# Sixteen Residues of Attention: Reading a Minibinder's Grip on a Ferroxidase

The target is a ferroxidase from Agaricomycetes, possibly a single domain of it. Ferroxidases oxidize iron(II) to iron(III). The binder is a 65-residue minibinder built from helices.

Target sequence: MMATPPSMVKESDISMERYHQLSDATMDTLLESLENLIDSLGNSDYEVEYSSGVLTLSLGGKGTYVVNKQPPNKQIWLSSPFSPISGPKRYDYVEKQDGWYYARDGRSIENLLDEELSSVLQQEVKLGTEAISSKVA

Starting design: MSELEKIVEIIKKLMKKAKTEDELDDVQMKYLFKFIILARKAGKNEEIENINKQFDDKYEEIFNR

A model of the two together, with the target as the first chain:
Amino acid sequence: MMATPPSMVKESDISMERYHQLSDATMDTLLESLENLIDSLGNSDYEVEYSSGVLTLSLGGKGTYVVNKQPPNKQIWLSSPFSPISGPKRYDYVEKQDGWYYARDGRSIENLLDEELSSVLQQEVKLGTEAISSKVA
Amino acid sequence: MSELEKIVEIIKKLMKKAKTEDELDDVQMKYLFKFIILARKAGKNEEIENINKQFDDKYEEIFNR
């Protein structure tokens, strides 16, 4: 019997179709939550836009977030104006955790955004992207 | 030349030169976010769509070599 080299199917490897389902659900949820948040704040300098897989949240002079789908890598990328030293972060979907995680710090994109925005806006912010597979249409 | 025009020129030049996924990722990580911010401020969402399509095409070219 010939020894079989390992044929490894990574648990985190998702199809492009599933990637788009999960990432689109994530981006749509972020947009809806941020639109509601911005509307409630009533600050005309604040604006959220989403088009072409790219979401920007402008907080006026405080800076601008960019969150975008990165289909070639099956990732979501984040640029935060409040984490300039660490630079942009690449988030992978982790099936077991059902969320988008940054491998270097083990934090989800949801936890980072909720925490940063709560601090910056001095109110509780929960954007609602946890358990994102349940929101896949 | 505006800052937006300068960064687009840099991105397109580096995108053409990129030969690997890692090189193309690096171009995006270094320049694309600043480009997006500037383009949104200028009301140029079509430019964002165009540059994203160019990146996607370049990735596909690299993956299909």

The binder leans on the target mainly through its second helix, which lies against a patch of strands. Near one end, the binder's E21 and D25 hydrogen-bond to the target's N73, and D25 also forms a salt bridge with R90. In the middle, Q28, M29, F33, I36 and I37 cover a largely nonpolar surface that includes the target's V54, V66, W77 and P88. Further along, the binder's R40 pairs with the target's E49. The third helix adds Y59 and F63, both against the target's P72, and its own E49 against the target's S52.

Nothing here was measured: a structure prediction model supplied the poses, and how it scored each interface is the basis for every outcome. Whether any of these designs really binds is unknown. Each trial changes the parent, meaning the best design so far, and a variant replaces the parent only if it is predicted to be better.

## Trial 1: K12E

Say what K12->E does to the interaction with the target. K12 is on the binder's first helix and has no steady contact with the target.

Prediction: nothing notable; the interaction holds, and the parent stays. E12 makes no steady contact either. Reversing a charge out here probably matters little because the position is away from the interface.

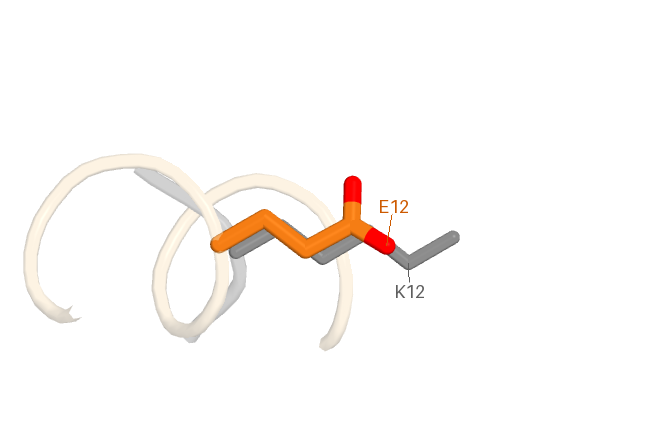
Close-up of K12->E, with the old side chain in gray and the new one in orange; no target residue (blue elsewhere) is close enough to be drawn. Here and below, any dashes link polar atoms that lie close in one sampled model; the description keeps to bonds found in a majority of the models.

## Trial 2: Q28E/Y59R

Is Q28->E/Y59->R tolerated without loss of predicted affinity? Q28, on helix 2, packs against the target's W77. Y59, on helix 3, hydrogen-bonds to Q70 and packs against P72.

Prediction: no, affinity is lost, and by a large margin; the parent stays. E28 keeps W77 and gains a hydrogen bond to Q70, while R59 keeps only the P72 contact. The binder's E21 and F63 also lose their contacts with N73 and P72. The pair was tested together, so the blame can't be divided.

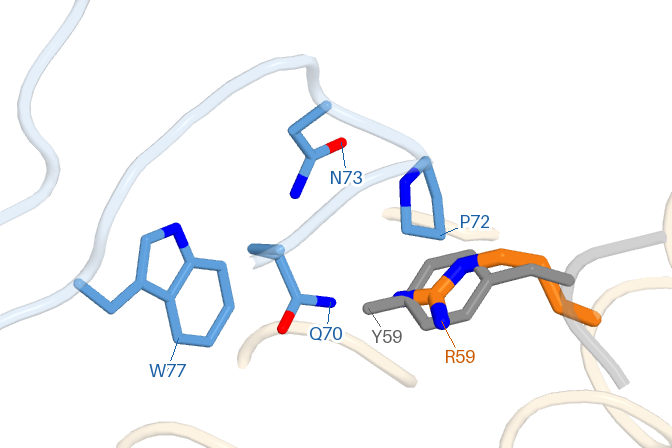
Close-up of Y59->R, with the target's Q70, P72, N73 and W77.

## Trial 3: R40Y

Before I put R40->Y on the order sheet, tell me: does it hurt predicted binding to the target? R40 is the busiest polar residue on helix 2. It forms a salt bridge with the target's E49, hydrogen-bonds to S51, T56 and the backbone of V54, and packs against E49 and T56.

Prediction: yes, binding suffers badly, and the parent stays. The model doesn't settle on a position for Y40, so its contacts can't be read. The likely reason is charge: tyrosine has no positive charge to offer E49.

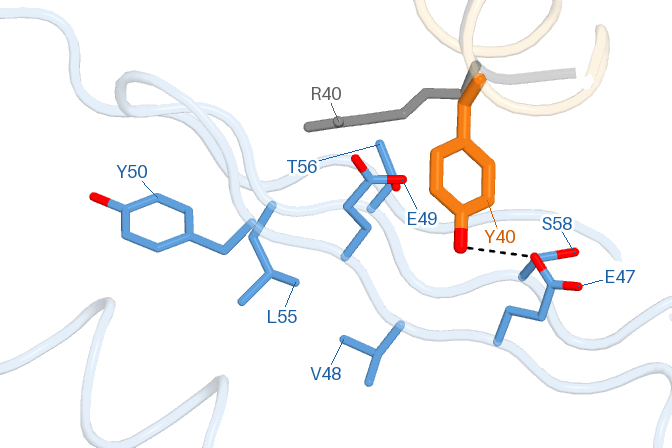
Close-up of R40->Y, with the target's E49, Y50, L55 and T56 among the residues drawn.

## Trial 4: R40H

Would R40->H be considered an affinity-maturing change, as predicted? The same arginine is replaced, with the same salt bridge and hydrogen bonds at stake.

Prediction: no, it erodes affinity severely, and the parent stays. H40 isn't placed with confidence either. Histidine is shorter than arginine and usually mostly neutral near pH 7, so it is probably a poor partner for E49.

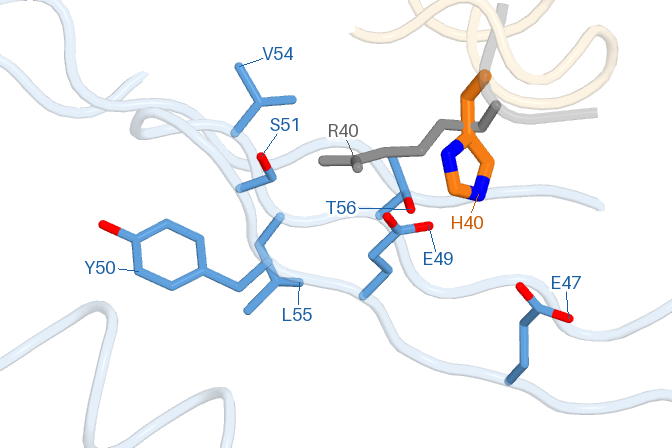
Close-up of R40->H, with the target's E49, S51, V54 and T56 among the residues drawn.

## Trial 5: I37T/F63M

Say what I37->T/F63->M does to the interaction with the target. I37, on helix 2, packs against the target's T64 and V66. F63, near the end of helix 3, packs against P72.

Prediction: it loosens the interaction greatly, and the parent stays. T37 still meets T64 but no longer V66, M63 has no steady contact, and E21 loses its hydrogen bond to N73. Less nonpolar contact may be the cause, though the trial can't say which substitution matters more.

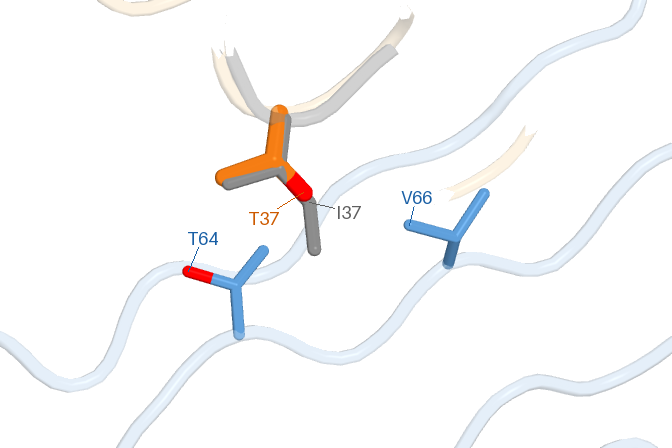
Close-up of I37->T, with the target's T64 and V66.

## Trial 6: R40H/N52P

Is R40->H/N52->P tolerated without loss of predicted affinity? R40 holds the target's E49 as before. N52, on helix 3, only grazes the target's S52 and V54.

Prediction: no, affinity is lost, again by a large margin, and the parent stays. Neither new residue has a trustworthy position. R40->H alone was already predicted to be very damaging, so this result says little about proline at 52.

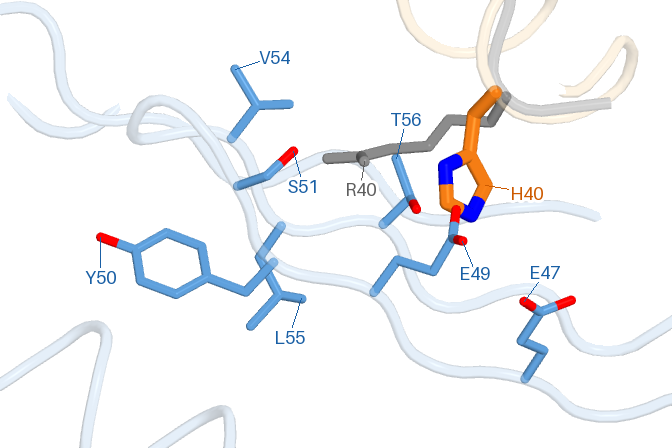
Close-up of R40->H from the double variant, laid onto the earlier design's pose, with the target's E49, S51, V54 and T56 among the residues drawn.

## Trial 7: R40P

Before I put R40->P on the order sheet, tell me: does it hurt predicted binding to the target? The arginine and its contacts with E49, S51, V54 and T56 are once more what is being replaced.

Prediction: yes, binding suffers badly, and the parent stays. P40 has no reliable pose. Proline lacks the positive charge, and it also tends to disrupt helices, so either could contribute.

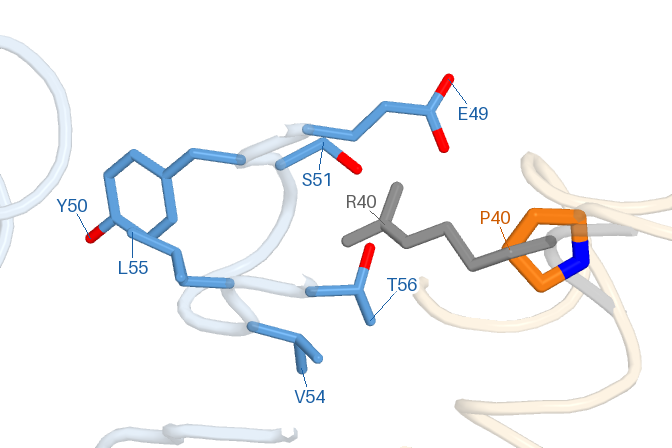
Close-up of R40->P, laid onto the earlier design's pose, with the target's E49, S51, V54 and T56 among the residues drawn.

## Trial 8: F33M/Y59I

Would F33->M/Y59->I be considered an affinity-maturing change, as predicted? F33, on helix 2, packs against the target's V66, W77, S79 and P88. Y59 contacts Q70 and P72.

Prediction: no, it erodes affinity severely, and the parent stays. Neither M33 nor I59 is placed with confidence. Both substitutions remove an aromatic ring, which may be the problem, but their effects can't be separated here.

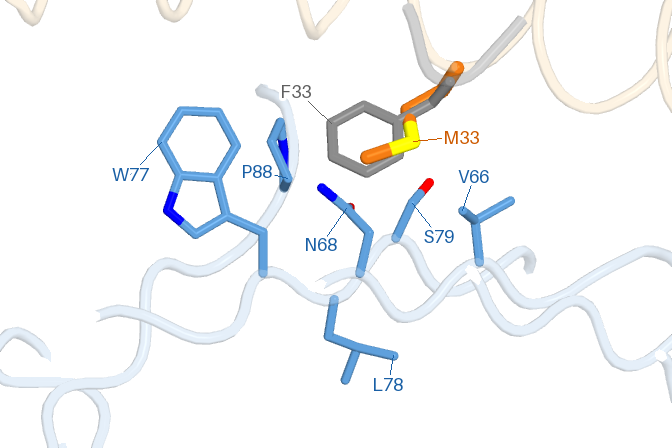
Close-up of F33->M, with the target's V66, W77, S79 and P88 among the residues drawn.

## Trial 9: Y59M

Say what Y59->M does to the interaction with the target. Y59 now changes alone, putting its hydrogen bond to Q70 and its packing against P72 at risk.

Prediction: it loosens the interaction greatly, and the parent stays. M59 finds no steady contact. The binder's E49 gains a hydrogen bond to the target's S52, but E21 loses N73 and F63 loses P72. Methionine has neither the ring nor the hydroxyl of tyrosine, which probably explains the lost contacts at 59.

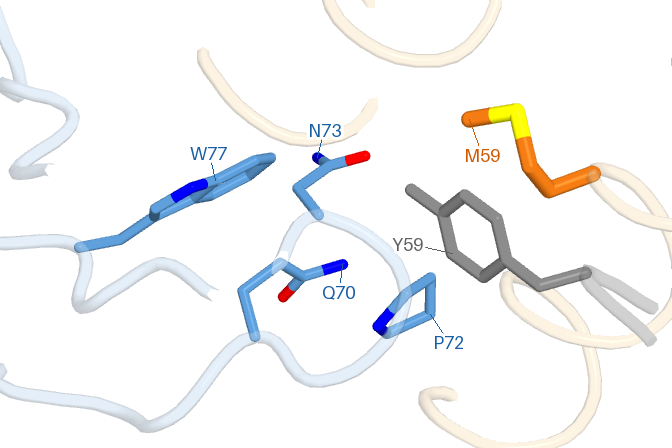
Close-up of Y59->M, with the target's Q70, P72, N73 and W77.

## Trial 10: F33L

Is F33->L tolerated without loss of predicted affinity? F33 also changes alone this time, from its place against V66, W77, S79 and P88.

Prediction: no, affinity is lost by a large margin, and the parent stays. L33 has no dependable pose. Leucine is still nonpolar, so the smaller, non-aromatic side chain is the likelier fault.

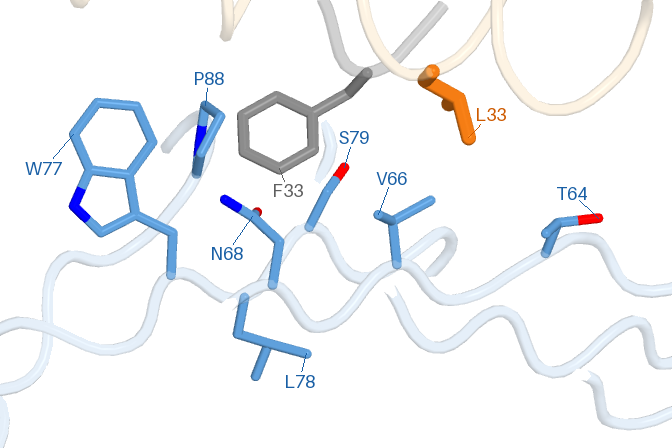
Close-up of F33->L, with the target's V66, W77, S79 and P88 among the residues drawn.

## Trial 11: E21Q

Before I put E21->Q on the order sheet, tell me: does it hurt predicted binding to the target? E21, at the start of helix 2, hydrogen-bonds to the target's N73.

Prediction: no, it actually helps, and this variant becomes the parent. Q21 hydrogen-bonds to the backbone of P72 instead. Glutamine is about the same size as glutamate but uncharged, so losing the negative charge may be what helps.

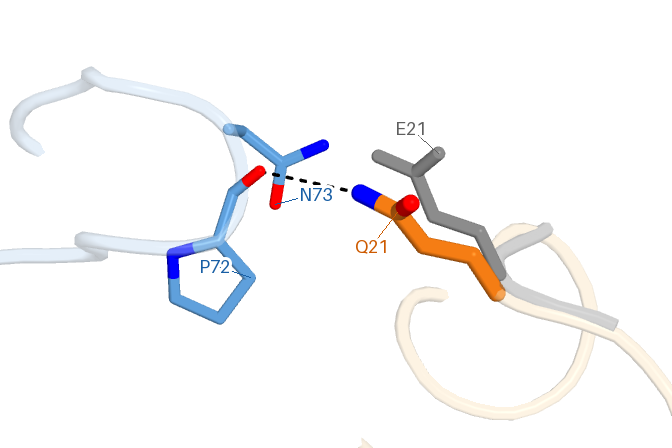
Close-up of E21->Q, with the target's P72 and N73.

## Trial 12: D56Y/F63R

Would D56->Y/F63->R be considered an affinity-maturing change, as predicted? Both positions are on helix 3, and in the current parent neither has a steady contact with the target.

Prediction: yes, it matures affinity, and the double variant becomes the parent. Y56 packs against P71 and P72, R63 just brushes P72, and D25 now packs against R90. An aromatic ring often suits prolines, so Y56 plausibly contributes, but the two substitutions weren't tested apart.

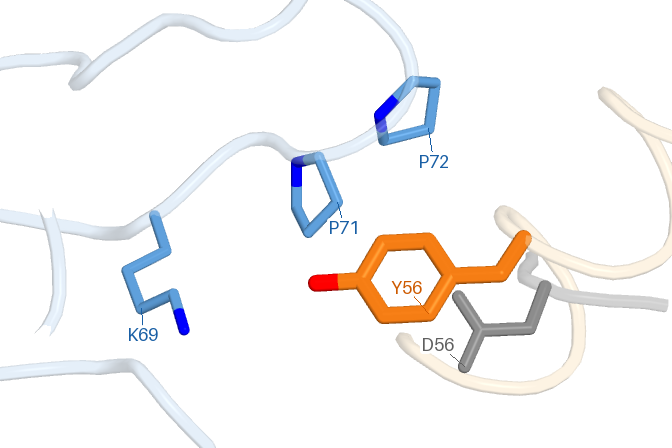
Close-up of D56->Y, with the target's K69, P71 and P72.

## Trial 13: N45Y

Say what N45->Y does to the interaction with the target. N45, early in helix 3, hydrogen-bonds to the target's E49.

Prediction: it loosens the interaction, and the parent stays. Y45 keeps the hydrogen bond to E49, so the contacts don't explain the loss. Tyrosine's greater bulk is one possibility.

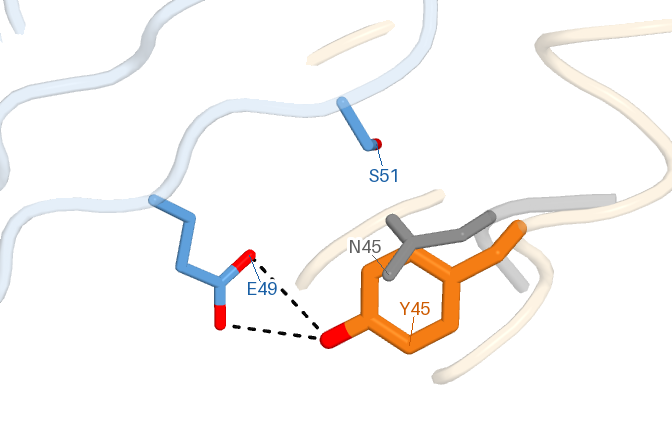
Close-up of N45->Y, with the target's E49 and S51.

## Trial 14: Y59L

Is Y59->L tolerated without loss of predicted affinity? In this parent, Y59 packs against the target's P72.

Prediction: no, affinity is lost, and the parent stays. L59 still packs against P72, and R40 even adds packing against V54. What has gone is the aromatic ring and its hydroxyl, a likely reason given that methionine fared poorly here too.

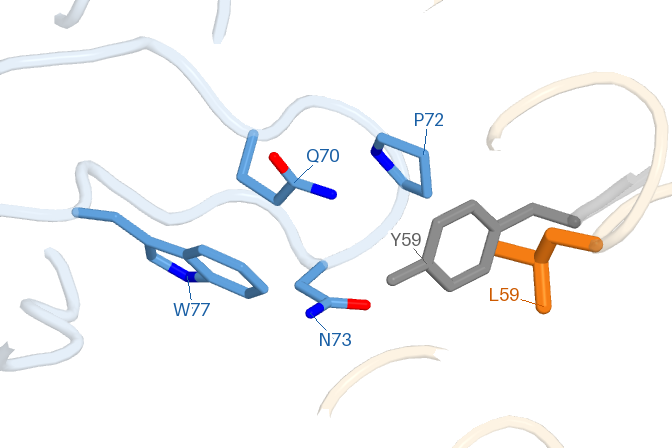
Close-up of Y59->L, with the target's Q70, P72, N73 and W77.

## Trial 15: M29Q

Before I put M29->Q on the order sheet, tell me: does it hurt predicted binding to the target? M29, on helix 2, packs against the target's W77, P88 and R90.

Prediction: yes, binding suffers badly, and the parent stays. Q29 gains hydrogen bonds to R90 and the backbone of P88 and still packs against P88, but it loses W77, and D25 loses its packing against R90. A polar side chain is probably a poor replacement beside tryptophan.

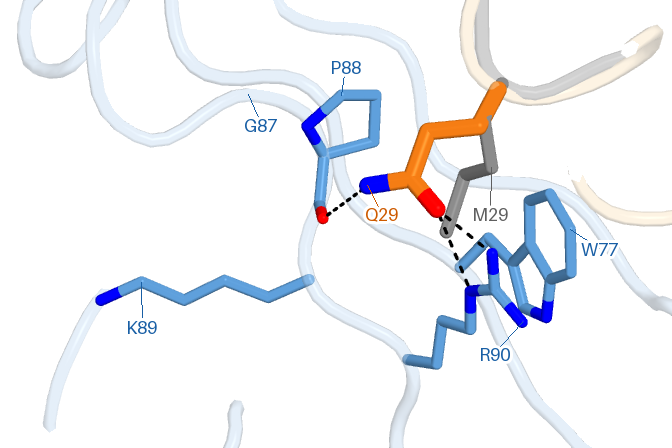
Close-up of M29->Q, with the target's W77, P88 and R90 among the residues drawn.

## Trial 16: D25T

Would D25->T be considered an affinity-maturing change, as predicted? D25, on helix 2, hydrogen-bonds to the target's N73, forms a salt bridge with R90, and packs against W77 and R90.

Prediction: yes, it matures affinity, and this variant becomes the parent. T25 keeps the packing against W77 and R90 but gives up the hydrogen bond and the salt bridge. The contacts alone don't explain a gain; perhaps the uncharged side chain sits more comfortably beside W77.

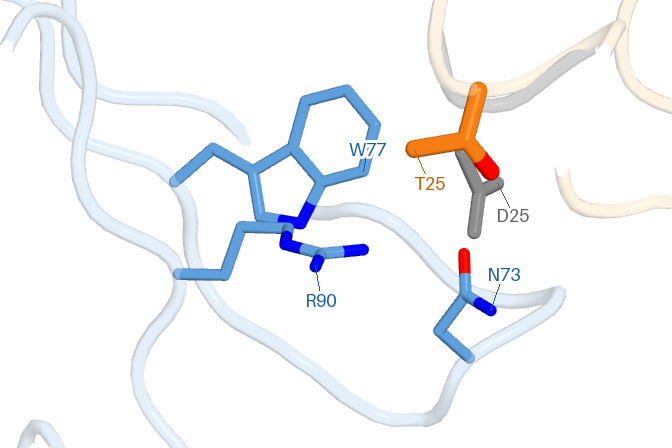
Close-up of D25->T, with the target's N73, W77 and R90.

## The final design

The last parent is the overall best, predicted to be far better than the starting design. It carries E21->Q, D25->T, D56->Y and F63->R.

Final design: MSELEKIVEIIKKLMKKAKTQDELTDVQMKYLFKFIILARKAGKNEEIENINKQFYDKYEEIRNR

In its modelled complex, R40 still holds the target's E49, Y59 contacts Q70 and P72, Y56 covers P71 and P72, and R63 hydrogen-bonds to the backbone of P72. Q21 has no listed contact in this final model, so the reason for its benefit remains open.

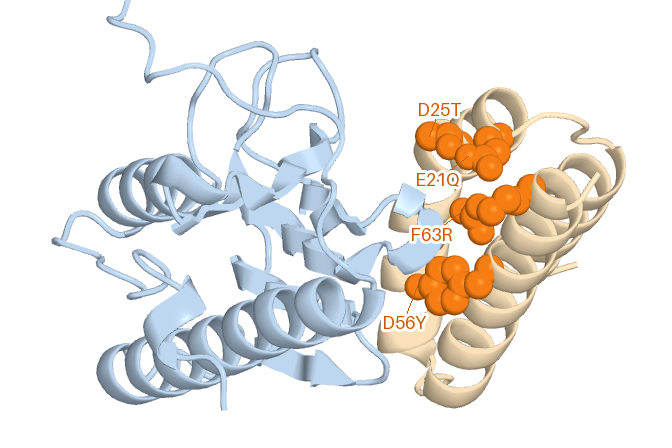
The whole final complex, with the target in pale blue, the binder in pale orange, and the side chains that differ from the start as orange spheres.

## What this target wants from a binder

The predictions favor a nonpolar center on helix 2. Position 33 wants phenylalanine against V66, W77, S79 and P88, since leucine alone is predicted to cost a great deal. Position 29 wants a nonpolar side chain such as methionine beside W77; new hydrogen bonds didn't rescue glutamine. Isoleucine at 37 looks worth keeping, though its only test came with a second substitution.

At position 40, keep arginine for the target's E49. Tyrosine, histidine and proline all fared far worse, while lysine remains untested.

On helix 3, position 59 favors tyrosine near Q70 and P72; methionine and leucine both fell short on their own. Tyrosine at 56 and arginine at 63 are favored as a pair, with their separate shares unknown. Asparagine at 45 is preferred to tyrosine.

At 21 and 25, the predictions favor uncharged glutamine and threonine over acidic residues, even where a salt bridge is given up. So avoid trimming the aromatics, putting polar groups beside W77, or removing the arginine that faces E49, and don't assume that every extra polar contact helps.